# Fitting a helical minibinder to a YbjN β-sheet

An exposed β-sheet poses a mixed chemical problem. Oily side chains lie beside amides and charges, so a binder must cover the former without stranding the latter away from water. Here the sheet belonged to a YbjN domain-containing protein from *Haemophilus*, and the design was a 63-residue minibinder with two helices joined by a loop.

Target sequence: MEGEFMSNFFNSLFSDKGEIKGIDNQYSVSEIVDILKEEGYSINVIQDNFLVFRLQGTNVVVVPHDGGDIQFFIMYDDDENRFSLRKVNKINIDYRLGKFYLTDDDKLGIELLLRNDGNGVTKSQIIQGLSDISLLNGLAKKEFW

Starting binder: MSRSEREERKIRSIEELIARIEAALESGNRKPFEGLDEEALRTILATLRKALRTLRREQEARQ

Computed backbone of the complex, before any changes:
């Protein structure tokens, strides 16, 4: 049997994390750290529940949720009074992916949700999420800087 | 443990972490968060506040 596909399939299911989660199908924080390290990021873990890494000179926070959803967050302070709700609304209209907002204290938030549909968020979805949050960060820089 | 109980524990865990980060920023003692500078802690703090707001709103919507 041609073993590369079967081996990669089994590795995707078992080897990096040692288990397939049940119906909840959740990654542990350490499993997400391993994926991010394989992608070349230097990761900090906080209280077993949150990850922080640097992307394009910006801090990205990763939040794995009970139930298996995974979120990526970027937050910017508005030291230069550059953010506006009109521009935020425009970005949200113009692009399908992600969520842009101003917090109550006028920080710009950029959020990406990877939903667990009962089959689990896969390694490739997490890697795509890294690409997507990087794209969203670039769009924010273009729009507000 | 039920879904509602897991959600309550998550909310309390986030509230506790927020308090620890606030204390570290106020005191300047960031040793409990070794490897994270002030900018990272402020980003994490903003993130946790947003996550907490969302969890509370979702909990309210299910009540």
């Amino acid at each position: 049997m041609e073993g590369e596909f079967m081996s990669n399939f089994f590795n995707s299911l078992f080897s990096d994390k040692g288990e397939i989660k049940g119906i909840d199908n959740q990654y542990s924080v350490s499993e997400i750290v391993d994926i991010l390290k394989e992608e070349g990021y230097s990761i900090n873990v906080i209280q077993d529940n949150f990850l922080v890494f640097r992307l394009q000179g910006t801090n990205v926070v990763v939040v794995p949720h009970d139930g298996g959803d995974i979120q990526f967050f970027i937050m910017y302070d508005d030291d230069e009074n550059r953010f506006s709700l009109r521009k935020v609304n425009k970005i949200n209209i113009d692009y399908r992916l992600g969520k842009f907002y101003l917090t109550d204290d006028d920080k710009l938030g950029i959020e990406l949700l990877l939903r667990n549909d009962g089959n689990g968020v896969t390694k490739s979805q997490i890697i795509q999420g890294l690409s997507d949050i990087s794209l969203l960060n670039g769009l924010a820089k273009k729009e507000f800087w | 443990m039920s879904r509602s109980e897991r959600e309550e524990r998550k909310i309390r865990s986030i509230e506790e972490l927020i308090a620890r980060i606030e204390a570290a920023l106020e005191s300047g003692n960031r040793k409990p968060f070794e490897g994270l500078d002030e900018e990272a802690l402020r980003t994490i703090l903003a993130t946790l506040r947003k996550a907490l707001r969302t969890l509370r709103r979702e909990q309210e919507a299910r009540q």

All structures and outcomes here were computed, so they are plausible but untested predictions. In each round, a script made changes to the best design so far, called the reference. Changes were carried forward only when they improved on it.

## The loop and its flanking helices

A quick pass on I14L+R20E+L36K+R53E predicted much weaker binding, and the binder could not be placed reliably. The two charge reversals removed arginines that had paired with target Q47 and D104, while L36K put a charge where leucine had covered target N44 and I46. Any of these could have contributed.

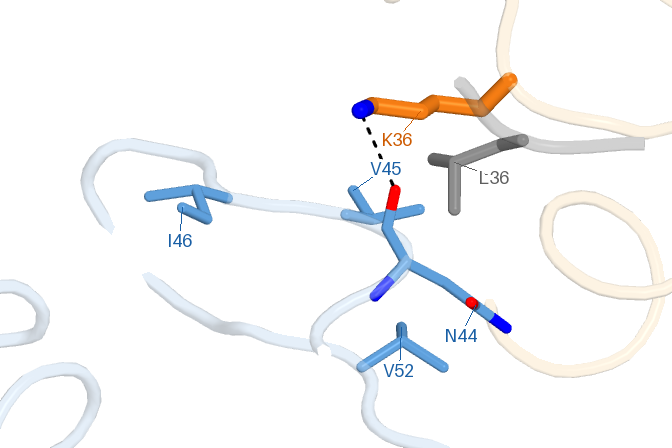
L36K is shown near target N44, V45, I46 and V52, with the old side chain gray, the new one orange and target residues blue. In every panel, a dashed line is a polar contact in that particular model; a bond that most other predictions lack is treated as absent in the text.

In the K10M+E39L+A40F variant, predicted recognition was poorer than in the reference. Methionine and phenylalanine found packing partners, but the binder gave up a hydrogen bond to the backbone of target P64 and a salt bridge to target R54. The oily contacts may not have repaid those losses.

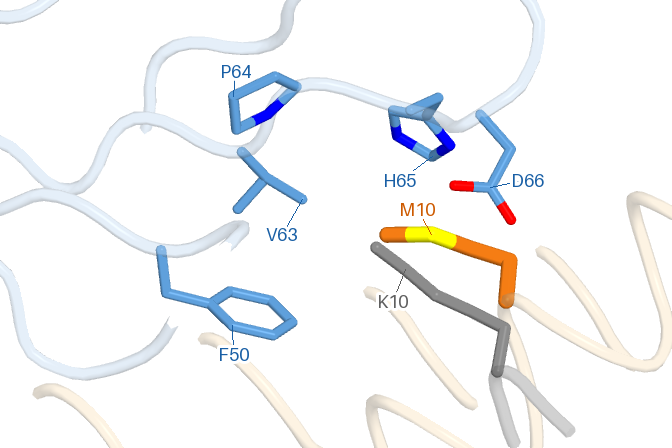
K10M is shown with target F50, P64 and H65.

Swapped into the reference, G35Y+A46Y+R53H impaired modelled binding. Binder Y46 reached target T103, but Y35 found no lasting partner, and histidine, shorter than arginine and usually neutral, lost the salt bridge to target D104.

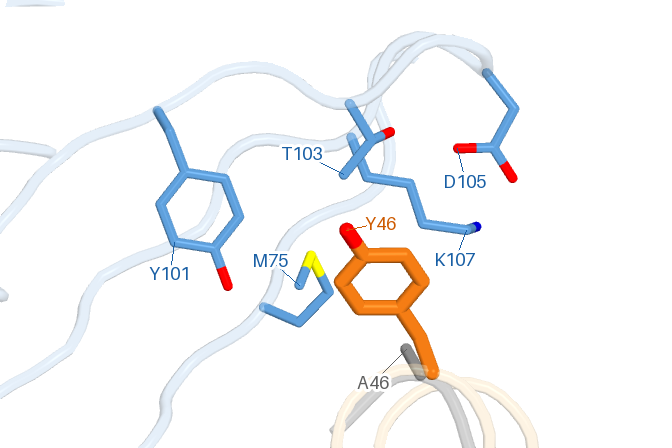
A46Y is shown with target M75, T103 and K107.

The bottom line on S13A+E39R+A46K+L48H was far poorer predicted binding, with no dependable placement. E39R turned the partner of target R54 into a like charge, A46K added another beside target K107, and L48H brought polarity to target F50. All three were plausible liabilities.

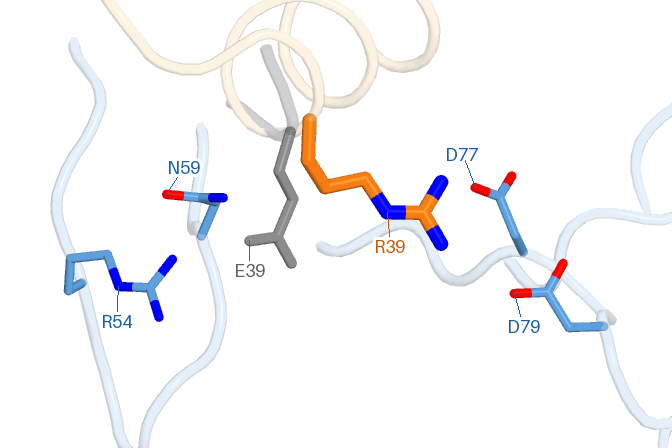
E39R is overlaid on the earlier pose near target R54, N59 and D77.

## Helix 2 across the strands

With S13I+I44F+T47I in place, computed binding was weaker than for the reference. Binder F44 traded target V52 for F50 and V61, while binder I47 extended to target I74 and M75. The contacts did not explain the decline, though crowding was possible.

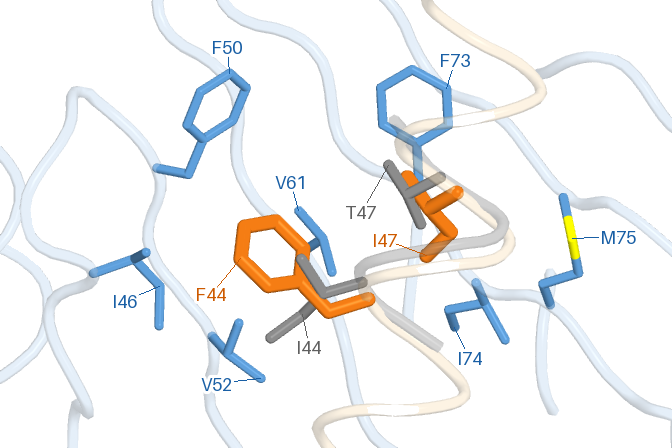
T47I and I44F are shown among target I46, F50, V61 and F73.

At a quick pass, R20A+E39D+I44V+T47I looked neutral for predicted binding. Alanine lost the hydrogen bond to target Q47, but aspartate kept the bridge to target R54 and also bonded to N59. T47I was tolerated alongside a smaller residue 44, suggesting that it alone had not caused the previous decline.

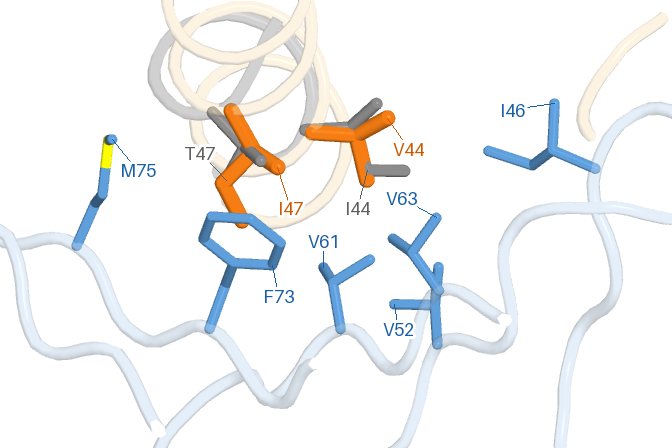
T47I and I44V are shown with target I46, V52, F73 and M75.

The T43Q variant was predicted to recognize the target better, and it became the reference. Threonine had simply rested against target N59. Glutamine kept that contact and hydrogen-bonded to target T58, N59 and the backbone of M75. This lone change earned the credit, probably because its longer side chain carried an amide, both donor and acceptor, within reach of those groups.

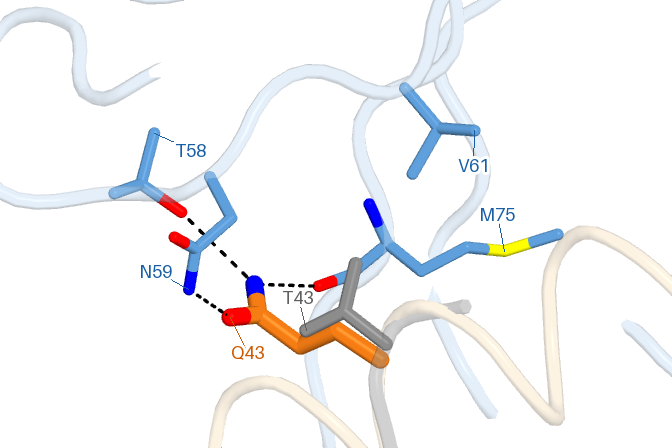
T43Q is shown with target T58, N59 and M75.

## Around the target's F50

Introducing I14M+L17I+L48V left modelled binding essentially unaltered. All three replacements still touched target F50, although binder residue 17 lost target I46. The aromatic ring seemed to accept several aliphatic shapes around it.

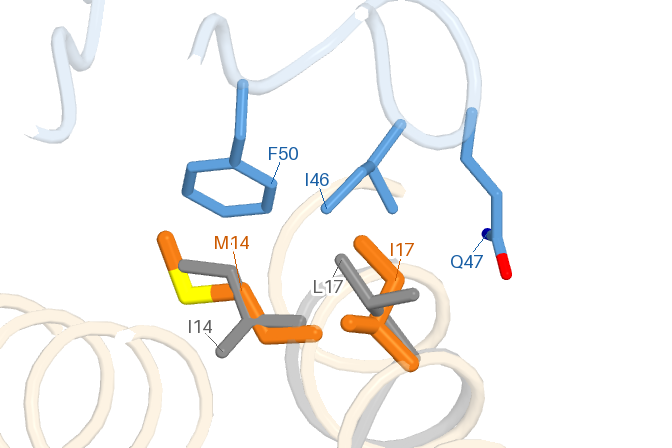
L17I and I14M are shown with target I46, Q47 and F50.

For L55Q, the bottom line was no real difference in predicted binding. Leucine had only grazed target H65, and glutamine made no persistent contact, so there was apparently little to lose.

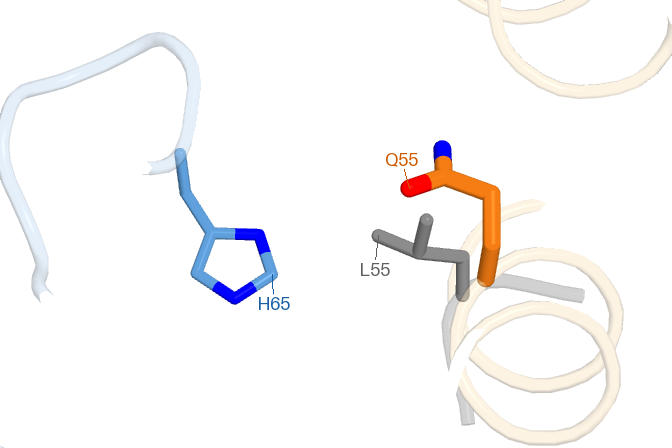
L55Q is shown with target H65.

With M1Q+S2K+L48Y in place, expected binding fell below the reference. The first two positions stayed clear of the target, making tyrosine the likelier cause. It kept target F50 and added V61, but binder L17 lost target I46, perhaps because the larger ring disturbed nearby packing.

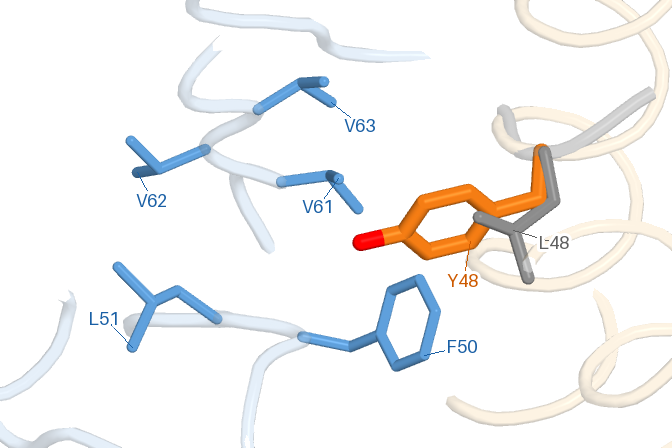
L48Y is shown with target F50, V61 and V63.

## The hydrophobic center and charged flank

A first look at E5I+L36F+I44R predicted a large loss of binding, and no trustworthy complex emerged. Binder I44 had nestled against target I46 and V52, which could offer an arginine no compensation for burying its charge. The bulkier residue 36 may have added strain.

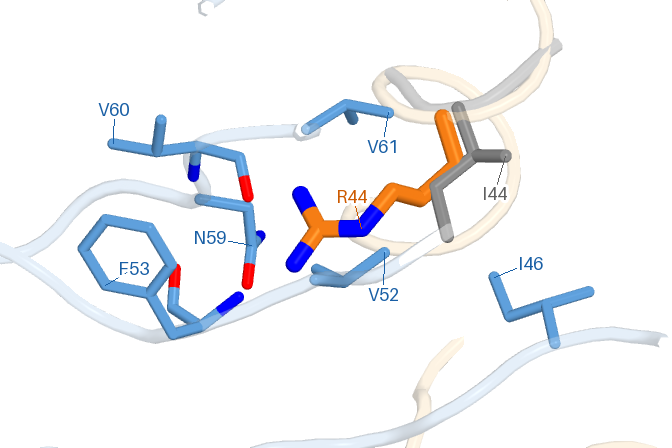
I44R is overlaid on the earlier pose near target I46, V52 and V61.

In the E34K+K50Q+R53V variant, computed recognition was far poorer. Glutamine still lay against target M75 and Y101, but the lysine's salt bridge to target E111 was gone. Binder R53 had only brushed target D104 in this reference, and K34 gained a backbone hydrogen bond, leaving the lost charge at 50 as the leading suspect.

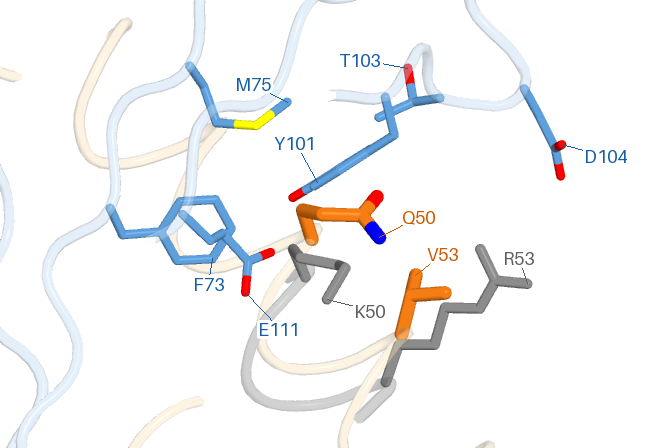
K50Q and R53V are shown with target M75, Y101, D104 and E111.

Swapped into the reference, R6H+E16T+I44V+A51V boosted predicted binding, and all four were kept. Binder A51 had scarcely reached target F73, whereas valine met both F73 and V63. Binder V44 released target V52, which binder L36 picked up, and E39 regained its bridge to target R54. Better distribution of bulk may explain the gain, but no change was isolated.

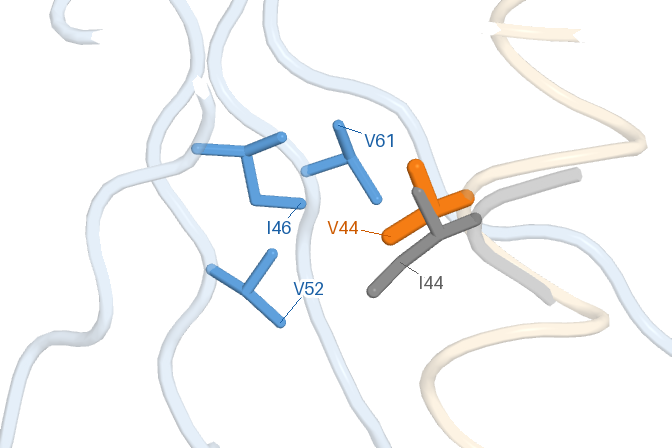
I44V is shown with target I46, V52 and V61.

## The target's loops and neighboring strands

The verdict on M1L+K10D+L17A was improved predicted binding, making this the new reference. Binder K10 had by then only skimmed the target, while aspartate hydrogen-bonded to target H65 and the backbone of D66. Binder A17 kept target F50 and gained a backbone hydrogen bond to target Q47. The shorter side chains may have let helix 1 settle closer, although the bridge to target R54 was lost.

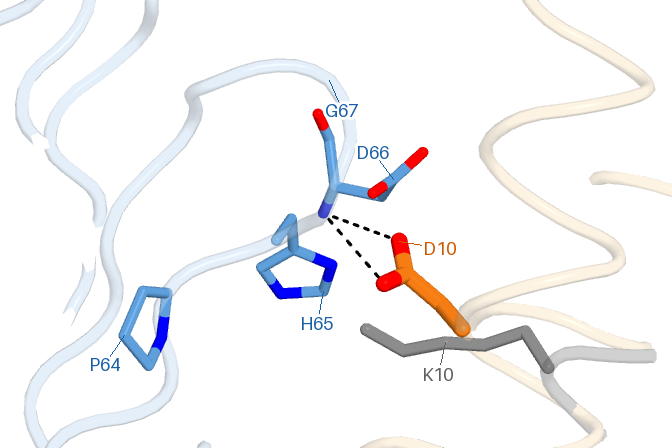
K10D is shown with target P64, H65, D66 and G67.

With D10Q+G35Y+Q43K+L48Q in place, modelled binding was far weaker, and the binder's position became uncertain. The changes replaced both D10 and Q43, each with several hydrogen-bond partners, and put a polar amide where leucine had covered target F50. Their separate costs could not be told apart.

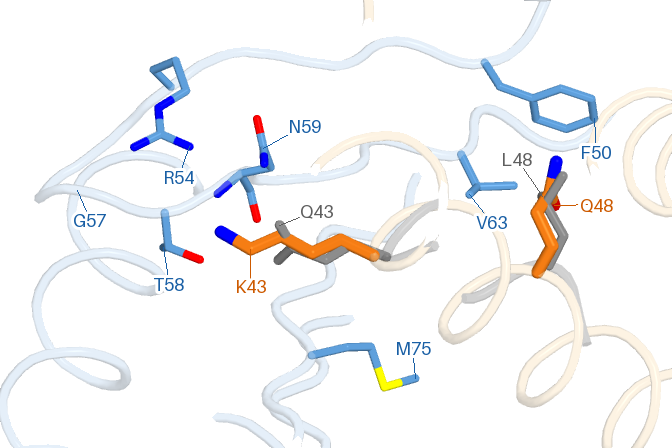
Q43K and L48Q are overlaid on the earlier pose near target F50, T58, N59 and M75.

A quick pass on S13K+A40T+T47I+L55Q predicted little effect on binding. Lysine formed a salt bridge with target D66, threonine bonded to target N59, and isoleucine reached target M75. Lost hydrogen bonds to target Q47 may have cancelled those gains.

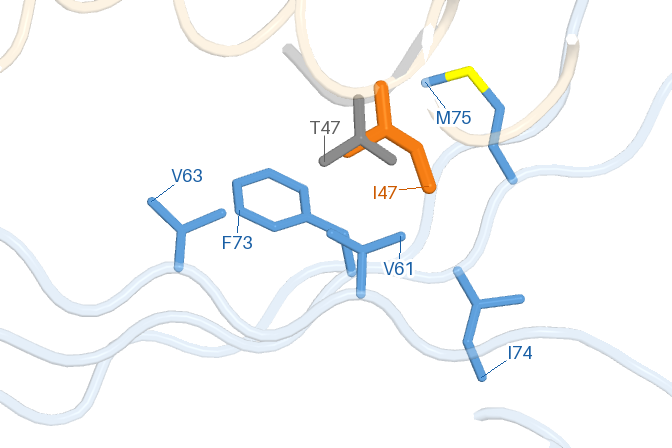
T47I is shown with target V61, F73 and M75.

In the A17R variant, predicted recognition was poorer than in the reference. Arginine made a salt bridge to target D48, but the binder shifted, separating its S13 from target Q47 and its I14 from target F50. The long side chain apparently gained its partner at the expense of the helix's fit.

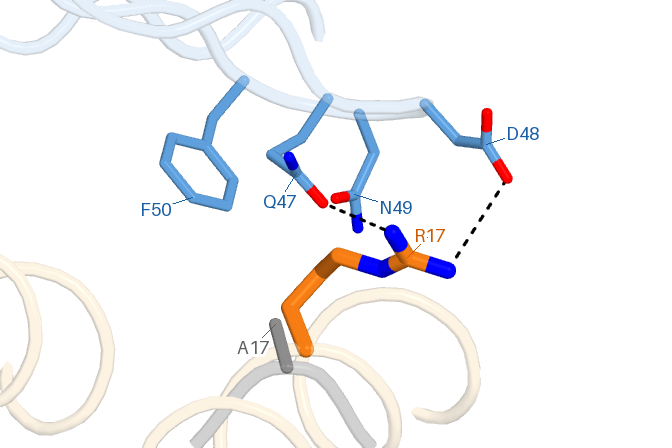
A17R is shown with target Q47, D48, N49 and F50.

Placed in the reference, R9T+S13L+T16I+R53G left computed binding about the same. Helix 1 stayed against target D66 and Q47, and binder L13 kept the backbone hydrogen bond despite losing serine's hydroxyl. Glycine gave up the bridge to target D104, suggesting that this pair was dispensable here.

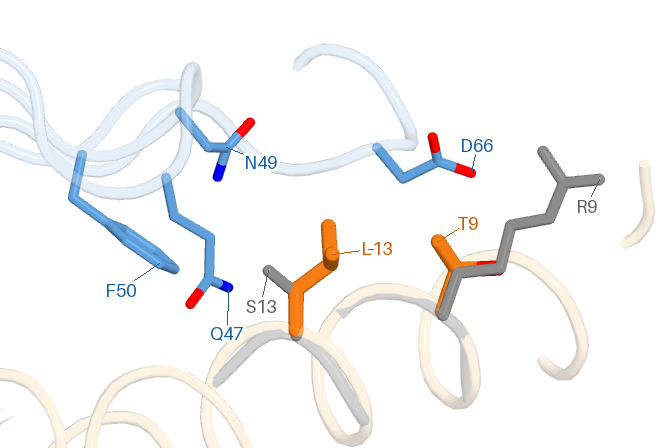
S13L and R9T are shown with target Q47, N49, F50 and D66.

## The whole interface

The best design combined T43Q, R6H+E16T+I44V+A51V and M1L+K10D+L17A. It was predicted to bind far better than the start, with a confidently modelled interface.

Final binder: LSRSEHEERDIRSIETAIARIEAALESGNRKPFEGLDEEALRQVLATLRKVLRTLRREQEARQ

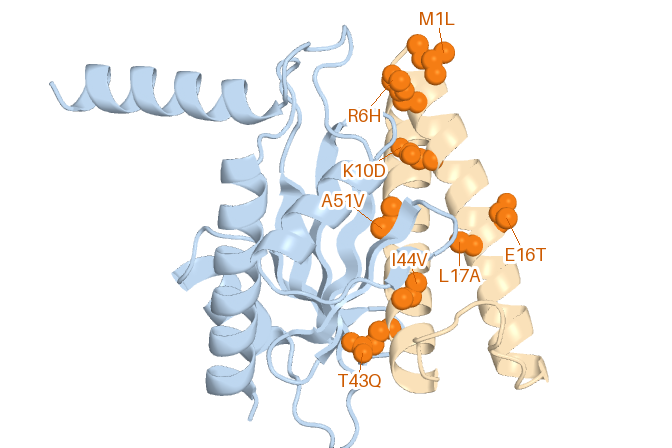
The final complex is shown with the target pale blue, the binder pale orange and side chains that differ from the start as orange spheres.

The predictions favored modest, mostly aliphatic side chains over the sheet: binder L36 and V44 on target I46 and V52, leucine or valine at 48 on target F50, and threonine or isoleucine at 47, with valine at 51, on target F73.

Around that center, they favored polar groups with suitable reach. Glutamine at binder position 43 had the clearest support. Evidence from combined changes also pointed to aspartate at 10 beside target H65, lysine at 50 opposite target E111, and a small residue at 17 near target Q47. Binder positions 13, 53 and 55 appeared more forgiving.

The predictions disfavored arginine at 17, along with combinations that put aromatic, charged or polar side chains at 44 or 48 or brought like charges together. Extra contacts were not enough when they displaced ones the binder already had.